Side-chain changes in a nanobody modelled against a HAT C-terminal dimerisation domain

The starting design was a 113-residue nanobody, modelled against a largely helical surface of a HAT C-terminal dimerisation domain-containing protein from Rhizophagus irregularis. All structures were computed, and stronger or weaker binding refers to predictions, not measured affinities. Residues are numbered sequentially along each chain, not by an antibody scheme.

Target sequence: MDSEIRQKINREVRNNVLSEEFWEMANLITKFLEPMVVALKLFESDSSTLSTVYSNFKKLMNKVSEISCNFSDNIQQLIQKRWEYSYHPVMMVAYMLDPRFLEESKDADIEAIGYTEFTEFANKRFGREESIKLFAELVTFRQKNSPYDNETIWLSSSVLNSSIWWQTWPKSELQQLAIKILSILMSSAAAERKFSTFGFIHNKIRNRLQNDRVKKLVFIYGNLWIHKGV

Starting nanobody sequence: QVQLQESGGGLVQAGGSLRLSCAASGNTFSRYSMGWYRQAPGKEREFVAAITSSGSTFYADSVKGRFTISRDNAKNTVYLQMNSLKPEDTAVYYCASVPFFYWGQGTQVTVSS

The two are predicted to dock like this:
Amino acid sequence: MDSEIRQKINREVRNNVLSEEFWEMANLITKFLEPMVVALKLFESDSSTLSTVYSNFKKLMNKVSEISCNFSDNIQQLIQKRWEYSYHPVMMVAYMLDPRFLEESKDADIEAIGYTEFTEFANKRFGREESIKLFAELVTFRQKNSPYDNETIWLSSSVLNSSIWWQTWPKSELQQLAIKILSILMSSAAAERKFSTFGFIHNKIRNRLQNDRVKKLVFIYGNLWIHKGV
Amino acid sequence: QVQLQESGGGLVQAGGSLRLSCAASGNTFSRYSMGWYRQAPGKEREFVAAITSSGSTFYADSVKGRFTISRDNAKNTVYLQMNSLKPEDTAVYYCASVPFFYWGQGTQVTVSS
Repeated sequence: MDSEIRQKINREVRNNVLSEEFWEMANLITKFLEPMVVALKLFESDSSTLSTVYSNFKKLMNKVSEISCNFSDNIQQLIQKRWEYSYHPVMMVAYMLDPRFLEESKDADIEAIGYTEFTEFANKRFGREESIKLFAELVTFRQKNSPYDNETIWLSSSVLNSSIWWQTWPKSELQQLAIKILSILMSSAAAERKFSTFGFIHNKIRNRLQNDRVKKLVFIYGNLWIHKGV
Repeated sequence: QVQLQESGGGLVQAGGSLRLSCAASGNTFSRYSMGWYRQAPGKEREFVAAITSSGSTFYADSVKGRFTISRDNAKNTVYLQMNSLKPEDTAVYYCASVPFFYWGQGTQVTVSS
């Protein structure tokens, strides 16, 4: 009698492990966890510049949106909520100024908002008249119009630090702003950036993976408590 | 967490007007710049208008002088007043927040000739 029960339990575990559906779900969950681990590493790195953080978060959200499963919306909302806590408008300003991200920031969803955030930042910091001058120069830079038309300098953006890259152009108000903003690290710019934000995401991942093989199998197939816990 | 809900779309004749609304949930609405985008069938989504947290406005060239974006922070709502509508304004209109990661479901605007 005990051997019959053990055989049924062992058969269920073996069938789940050998199941094509089980491994497809495990791969899906791994695809979900990979971008979250990348995000944790990015937001905890004190050496990441604001533009790099913004670009990588954009890539993270794109990757998460490609995952088709019943809890992807809940995970997206959780990541978005933590991003909202960490976001500072100067991150978008840095993104708009970074030559490494020029083409990706011309995306129709982003560019107009980026100009909006730049104008708000410049107006608050320098006043309306200076903000208009900076905005005009920003447009000139982003279109690669003179004086920003040296193709060799543009190609060097792949090898130069972006703040140093800006130093290769003639002195201007935009150039001086870009040098400062592109040198800001995530830890120094986030007004209320807290380890607790990343610890919350990391703790939720850890809680789901804390137990033996049997709990992993139940966790994967019993996914309703996952979307409640997230 | 922010959720965005568009309303006010519908069918209208060329030369007519519509007012779109975007209601935002959450207590951080006043911090955000807000935008309107549109997507016609078979076309890429395009920018329409944006308004900063301080009320500065930006418009696509195709809608300047015809559309007006506004916000009411007390109601957590962004509006798009669309006047002198043309058949080429036919699209699904989306509300979005900065940092662009919050999008509404969209509202259909159809302009008949």

The nanobody's CDR3 placed Phe101 against the target's Phe57, Lys58 and Met61. Hydrogen bonds ran from its Tyr32 and Tyr102 to target Glu84, from Ser33 to target Glu117, and from Thr52, Ser53 and Ser54 to target Glu120. Framework residues Tyr37, Arg45 and Trp103 surrounded the target's Asp109, with Arg45 forming a salt bridge. Each mutant was compared with its parent, the best design up to that point.

The first mutant changed threonine 52 to arginine, proline 99 to valine and tyrosine 102 to glutamate, and predicted binding was far weaker. It could not be placed reliably on the target. The original residues had met the target's Glu120, Tyr87 and Glu84, respectively. Glutamate may have been repelled by Glu84, although no single change could be blamed.

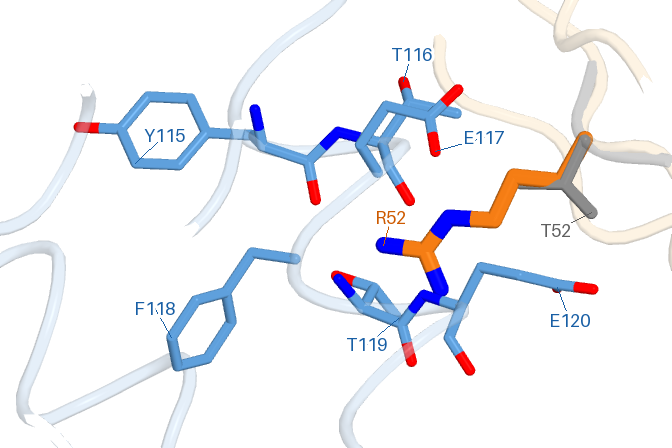
Threonine 52 to arginine, overlaid on the parent's pose near target Thr116 and Glu120, with the old side chain gray, the new one orange and target residues blue. The close-ups each come from a single predicted structure, whose polar contacts are dashed; the text goes by what most predictions agree on, which may be fewer bonds.

Changing serine 53 to histidine in CDR2 also made predicted binding much weaker and left the binding position uncertain. Serine had hydrogen-bonded to the target's Glu120, and a bulky ring may have been unable to take the hydroxyl's place.

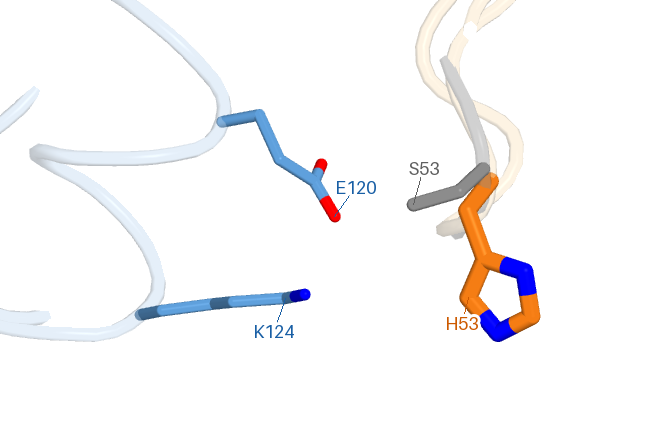
Serine 53 to histidine, overlaid on the parent's pose near target Glu120 and Lys124.

With serine 33 changed to glycine in CDR1, predicted binding fell sharply. No dependable complex emerged. Glycine lacked the hydroxyl that had bonded to the target's Glu117, and may also have loosened the loop.

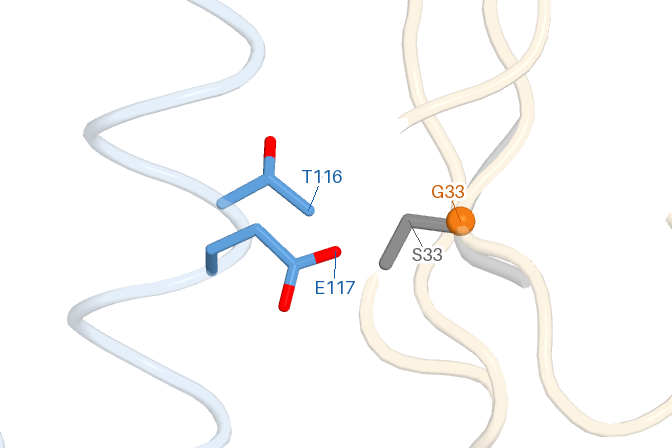
Serine 33 to glycine, overlaid on the parent's pose near target Thr116 and Glu117.

Alanine 50 to valine gave far weaker predicted binding, again without a reliable placement. This CDR2 alanine had rested directly against the target's Thr116, probably leaving no room for a branched side chain. The starting design remained the parent.

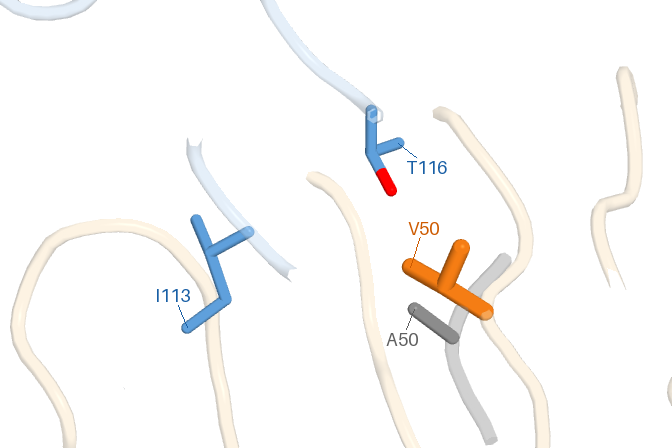
Alanine 50 to valine beside target Ile113 and Thr116.

Together, tyrosine 32 to phenylalanine, threonine 52 to serine and tyrosine 102 to phenylalanine made predicted binding stronger. Phe32 gave up its hydrogen bond to the target's Glu84 but stayed against it and reached Tyr87. Ser52 kept the bond to target Glu120, while Phe102 moved from target Gln80 and Glu84 to Met61. The nanobody's Val98 also gained the target's Tyr54 and Met92. Better nonpolar contact may have outweighed the lost bonds, though the changes were not separated. This mutant became the parent.

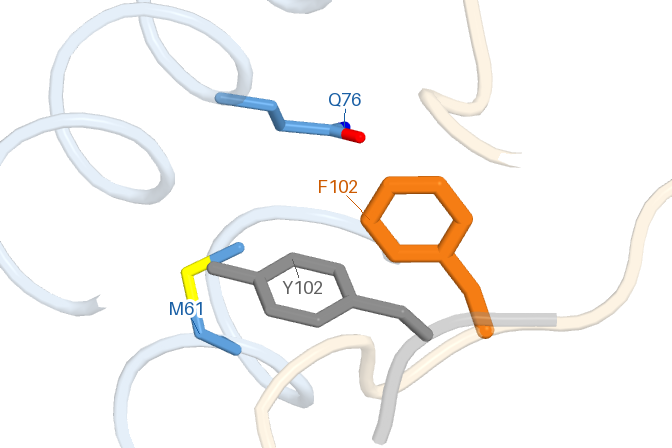
Tyrosine 102 to phenylalanine near target Met61 and Gln76, with the old nanobody overlaid on the new pose.

Predicted binding was weaker after serine 53 was changed to proline and serine 54 to tyrosine. Ser53 had only grazed the target in this parent, and proline made no consistent contact. The new tyrosine lay against the target's Glu120 without serine's hydrogen bond, and Val98 lost its recently gained contacts. The carboxylate seemed better served by a small donor, so the serines were retained.

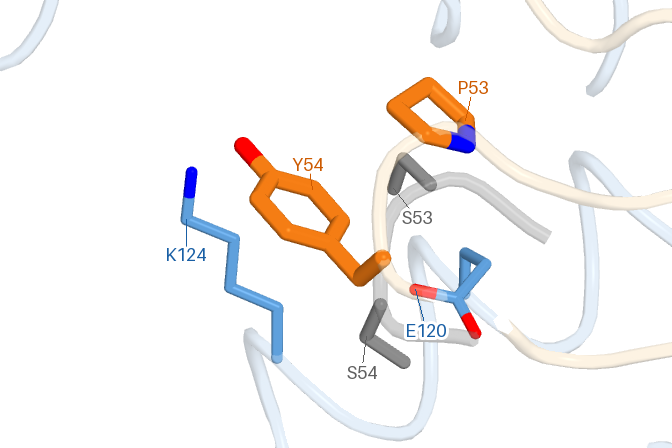
Serine 53 to proline and serine 54 to tyrosine near target Glu120 and Lys124.

A mutant combining phenylalanine 32 to glutamine, serine 52 to tyrosine and serine 54 to histidine was predicted to bind far more weakly and was dropped. Its position on the target was unresolved. It had lost the ring beside target Glu84 and Tyr87, and replaced two small partners of Glu120 with large ones, either of which could have disrupted the fit.

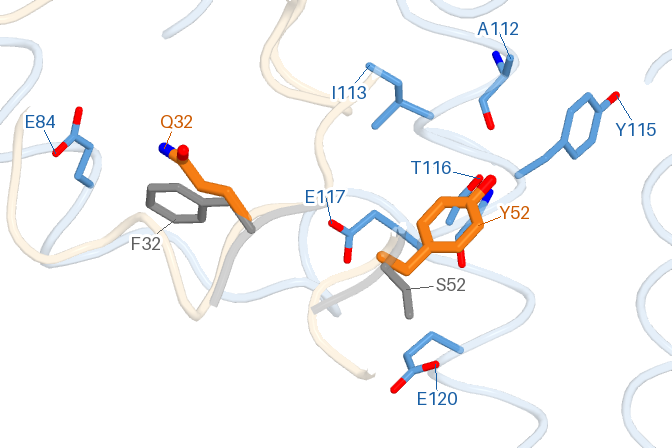
Phenylalanine 32 to glutamine and serine 52 to tyrosine, overlaid on the parent's pose near target Glu84, Thr116 and Glu120.

Serine 56 to isoleucine, with phenylalanine 102 back to tyrosine, produced much stronger predicted binding. Where serine had just brushed the target's Glu120, isoleucine lay against Thr119 and Asn123, and the nanobody's Phe58 also gained Thr119. Tyr102 left target Met61 and returned to Gln80 and Glu84. The broader CDR2 contact was a plausible cause, but could not be separated from the restored tyrosine. Both changes were carried forward.

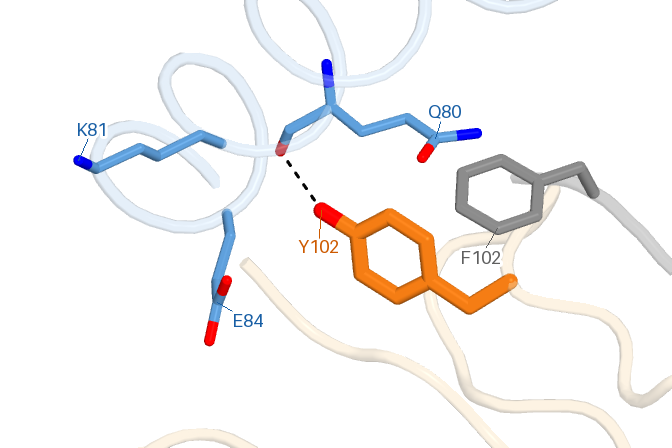
Phenylalanine 102 to tyrosine near target Gln80, Lys81 and Glu84, with the old nanobody overlaid on the new pose.

Changing arginine 31 to leucine and phenylalanine 100 to asparagine left predicted binding about the same. Position 31 lost a hydrogen bond to the backbone of target Tyr87, and position 100 lost its contact with target Trp83. New bonds elsewhere, including one from Tyr102 to the target's Asp73, may have compensated. The parent was kept.

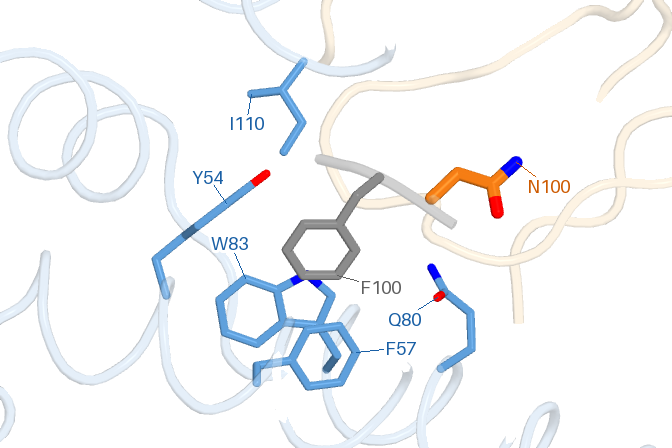
Phenylalanine 100 to asparagine near target Gln80 and Trp83.

Phenylalanine 58 to glycine made little difference to predicted binding and was not adopted. This CDR2 ring had covered the target's Tyr115, Thr116, Thr119 and Phe135, whereas glycine had no lasting contact. The contacts did not explain why the loss was tolerated.

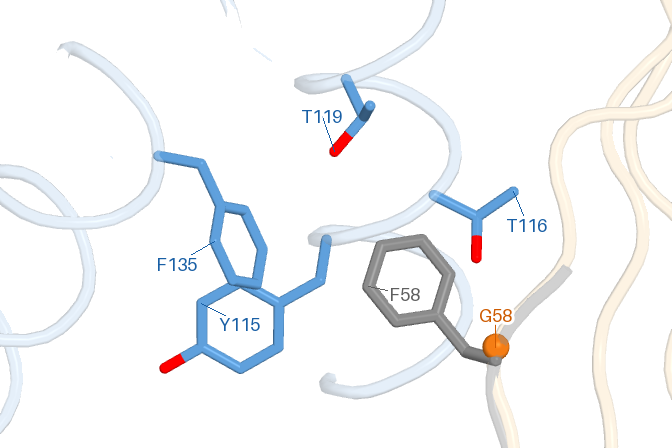
Phenylalanine 58 to glycine beside target Tyr115, Thr116, Thr119 and Phe135.

When phenylalanine 100 was changed to isoleucine, predicted binding was stronger. The ring had met the target's Trp83, while isoleucine reached Trp83, Glu84 and Tyr87. A compact, branched hydrophobic group apparently fitted better between the target's aromatic side chains. This single CDR3 change defined the new parent.

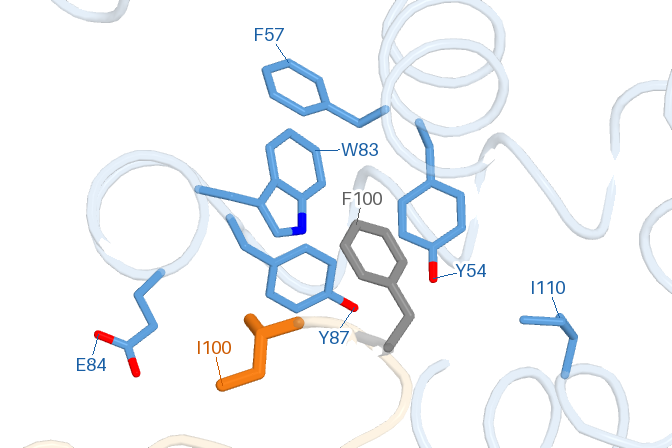
Phenylalanine 100 to isoleucine near target Trp83, Glu84 and Tyr87.

Serine 33 to asparagine, glycine 35 to valine and serine 54 to asparagine together weakened predicted binding greatly. No trustworthy arrangement was found, and the parent stood. The serines had bonded to target Glu117 and Glu120, and the glycine had lain just within reach of target Ile113. Asparagine can also donate hydrogen bonds, so crowding or altered geometry was a plausible explanation.

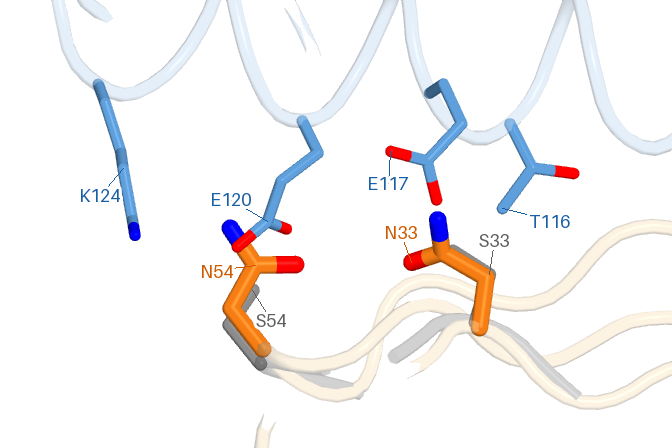
Serines 33 and 54 to asparagine, overlaid on the parent's pose near target Glu117 and Glu120.

Pairing phenylalanine 58 to glycine with valine 98 to threonine left predicted binding essentially unchanged. Position 58 again lost nearly all contact. In CDR3, valine had met the target's Ile110 and Ile113, whereas the similarly sized threonine lay against Asp109 and hydrogen-bonded to its backbone. That bond may have offset the losses, but neither change was kept.

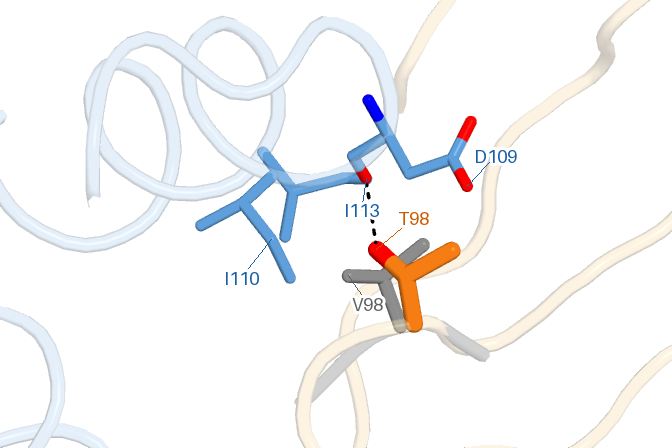
Valine 98 to threonine near target Asp109, Ile110 and Ile113.

Weaker predicted binding followed from methionine 34 to valine with tyrosine 102 to tryptophan. Position 34 lost only a marginal contact with target Ile113. Tryptophan spread over the target's Met61, Gln76 and Gln80 but lacked tyrosine's bond to Glu84, while the nanobody's Val98, Pro99 and Ile100 each lost a contact. The larger ring may have displaced CDR3, although the CDR1 change could also have contributed. The mutant was set aside.

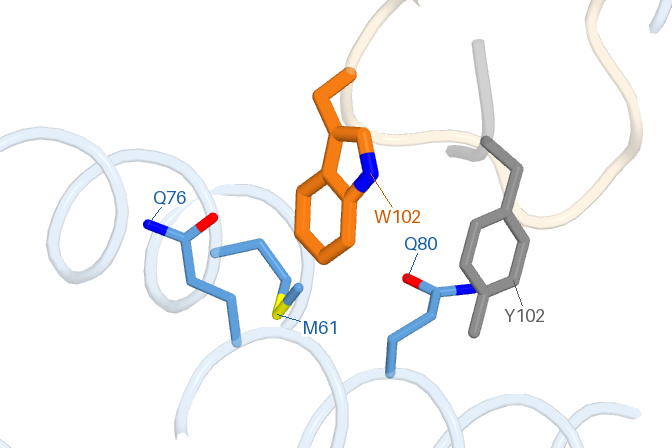
Tyrosine 102 to tryptophan near target Met61, Gln76 and Gln80, with the old nanobody overlaid on the new pose.

The combination of isoleucine 51 to tyrosine, valine 98 to phenylalanine and isoleucine 100 to glutamine was predicted to bind much more weakly and was discarded. It could not be positioned with confidence. Ile51 had scarcely reached the target, but phenylalanine may have overfilled the space beside target Ile110 and Ile113, and glutamine put a polar group by target Trp83 and Tyr87. Their separate effects were unknown.

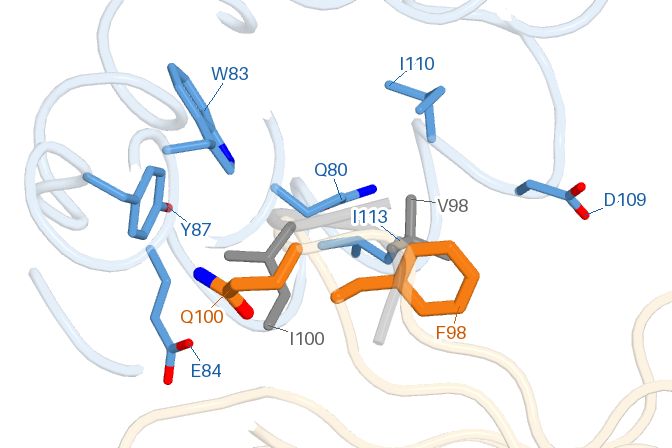
Valine 98 to phenylalanine and isoleucine 100 to glutamine, overlaid on the parent's pose near target Trp83, Tyr87, Ile110 and Ile113.

Phenylalanine 58 to glycine, made alone in the Ile100 parent, gave far weaker predicted binding and was not retained. The ring's contacts disappeared as before, but now Val98 also lost target Ile110, and Pro99 lost target Ile113 and its backbone bond to Trp83. The same change had been tolerated with Phe100 or Thr98, suggesting that its cost depended on how CDR3 was seated.

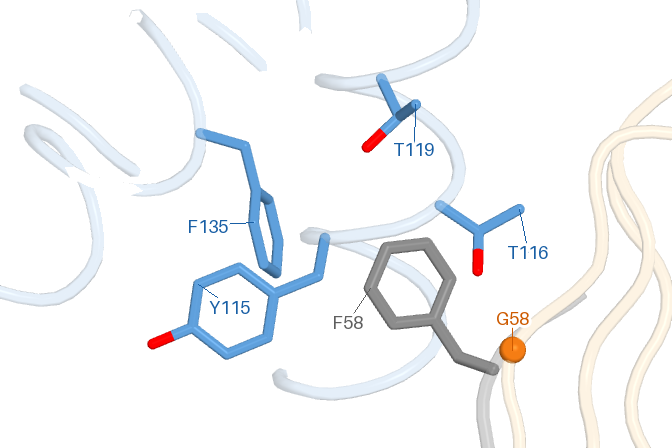
Phenylalanine 58 to glycine in the Ile100 parent, beside target Tyr115, Thr116, Thr119 and Phe135.

The best design overall was therefore the Ile100 parent, with a confidently modelled interface and far stronger predicted binding than the start. It carried tyrosine 32 to phenylalanine, threonine 52 to serine, serine 56 to isoleucine and phenylalanine 100 to isoleucine.

Final nanobody sequence: QVQLQESGGGLVQAGGSLRLSCAASGNTFSRFSMGWYRQAPGKEREFVAAISSSGITFYADSVKGRFTISRDNAKNTVYLQMNSLKPEDTAVYYCASVPIFYWGQGTQVTVSS

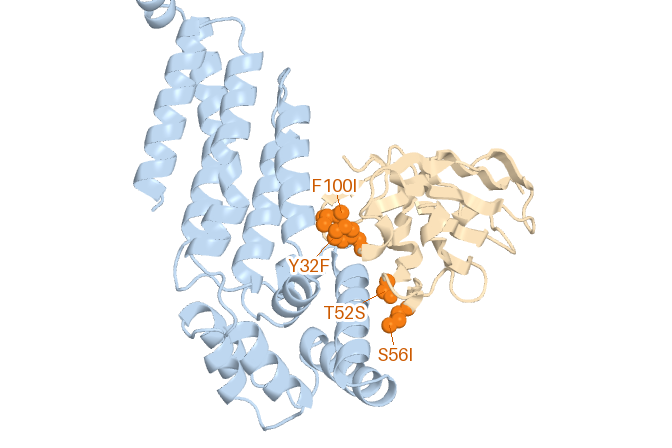
The whole final complex, with the target pale blue, the nanobody pale orange and side chains that differ from the start as orange spheres.

Overall, the predictions favored small hydroxyl-bearing side chains facing the target's acidic helix, with Ser33 at Glu117 and serines 52 to 54 at Glu120. Nonpolar contact flanked these bonds, with the nanobody's Ile56 and Phe58 over target Thr119, and its Phe32 and Ile100 beside target Glu84 and Tyr87. Isoleucine was preferred to phenylalanine at position 100, and the best design paired a compact Val98 with a Tyr102 bonded to target Glu84. Phe101 and the framework residues around target Asp109 also carried the interface, but were never varied. The predictions argued against adding bulk at position 50 or among the serines, removing the Ser33 hydroxyl, or assuming that Phe58 was dispensable because some parents tolerated its loss.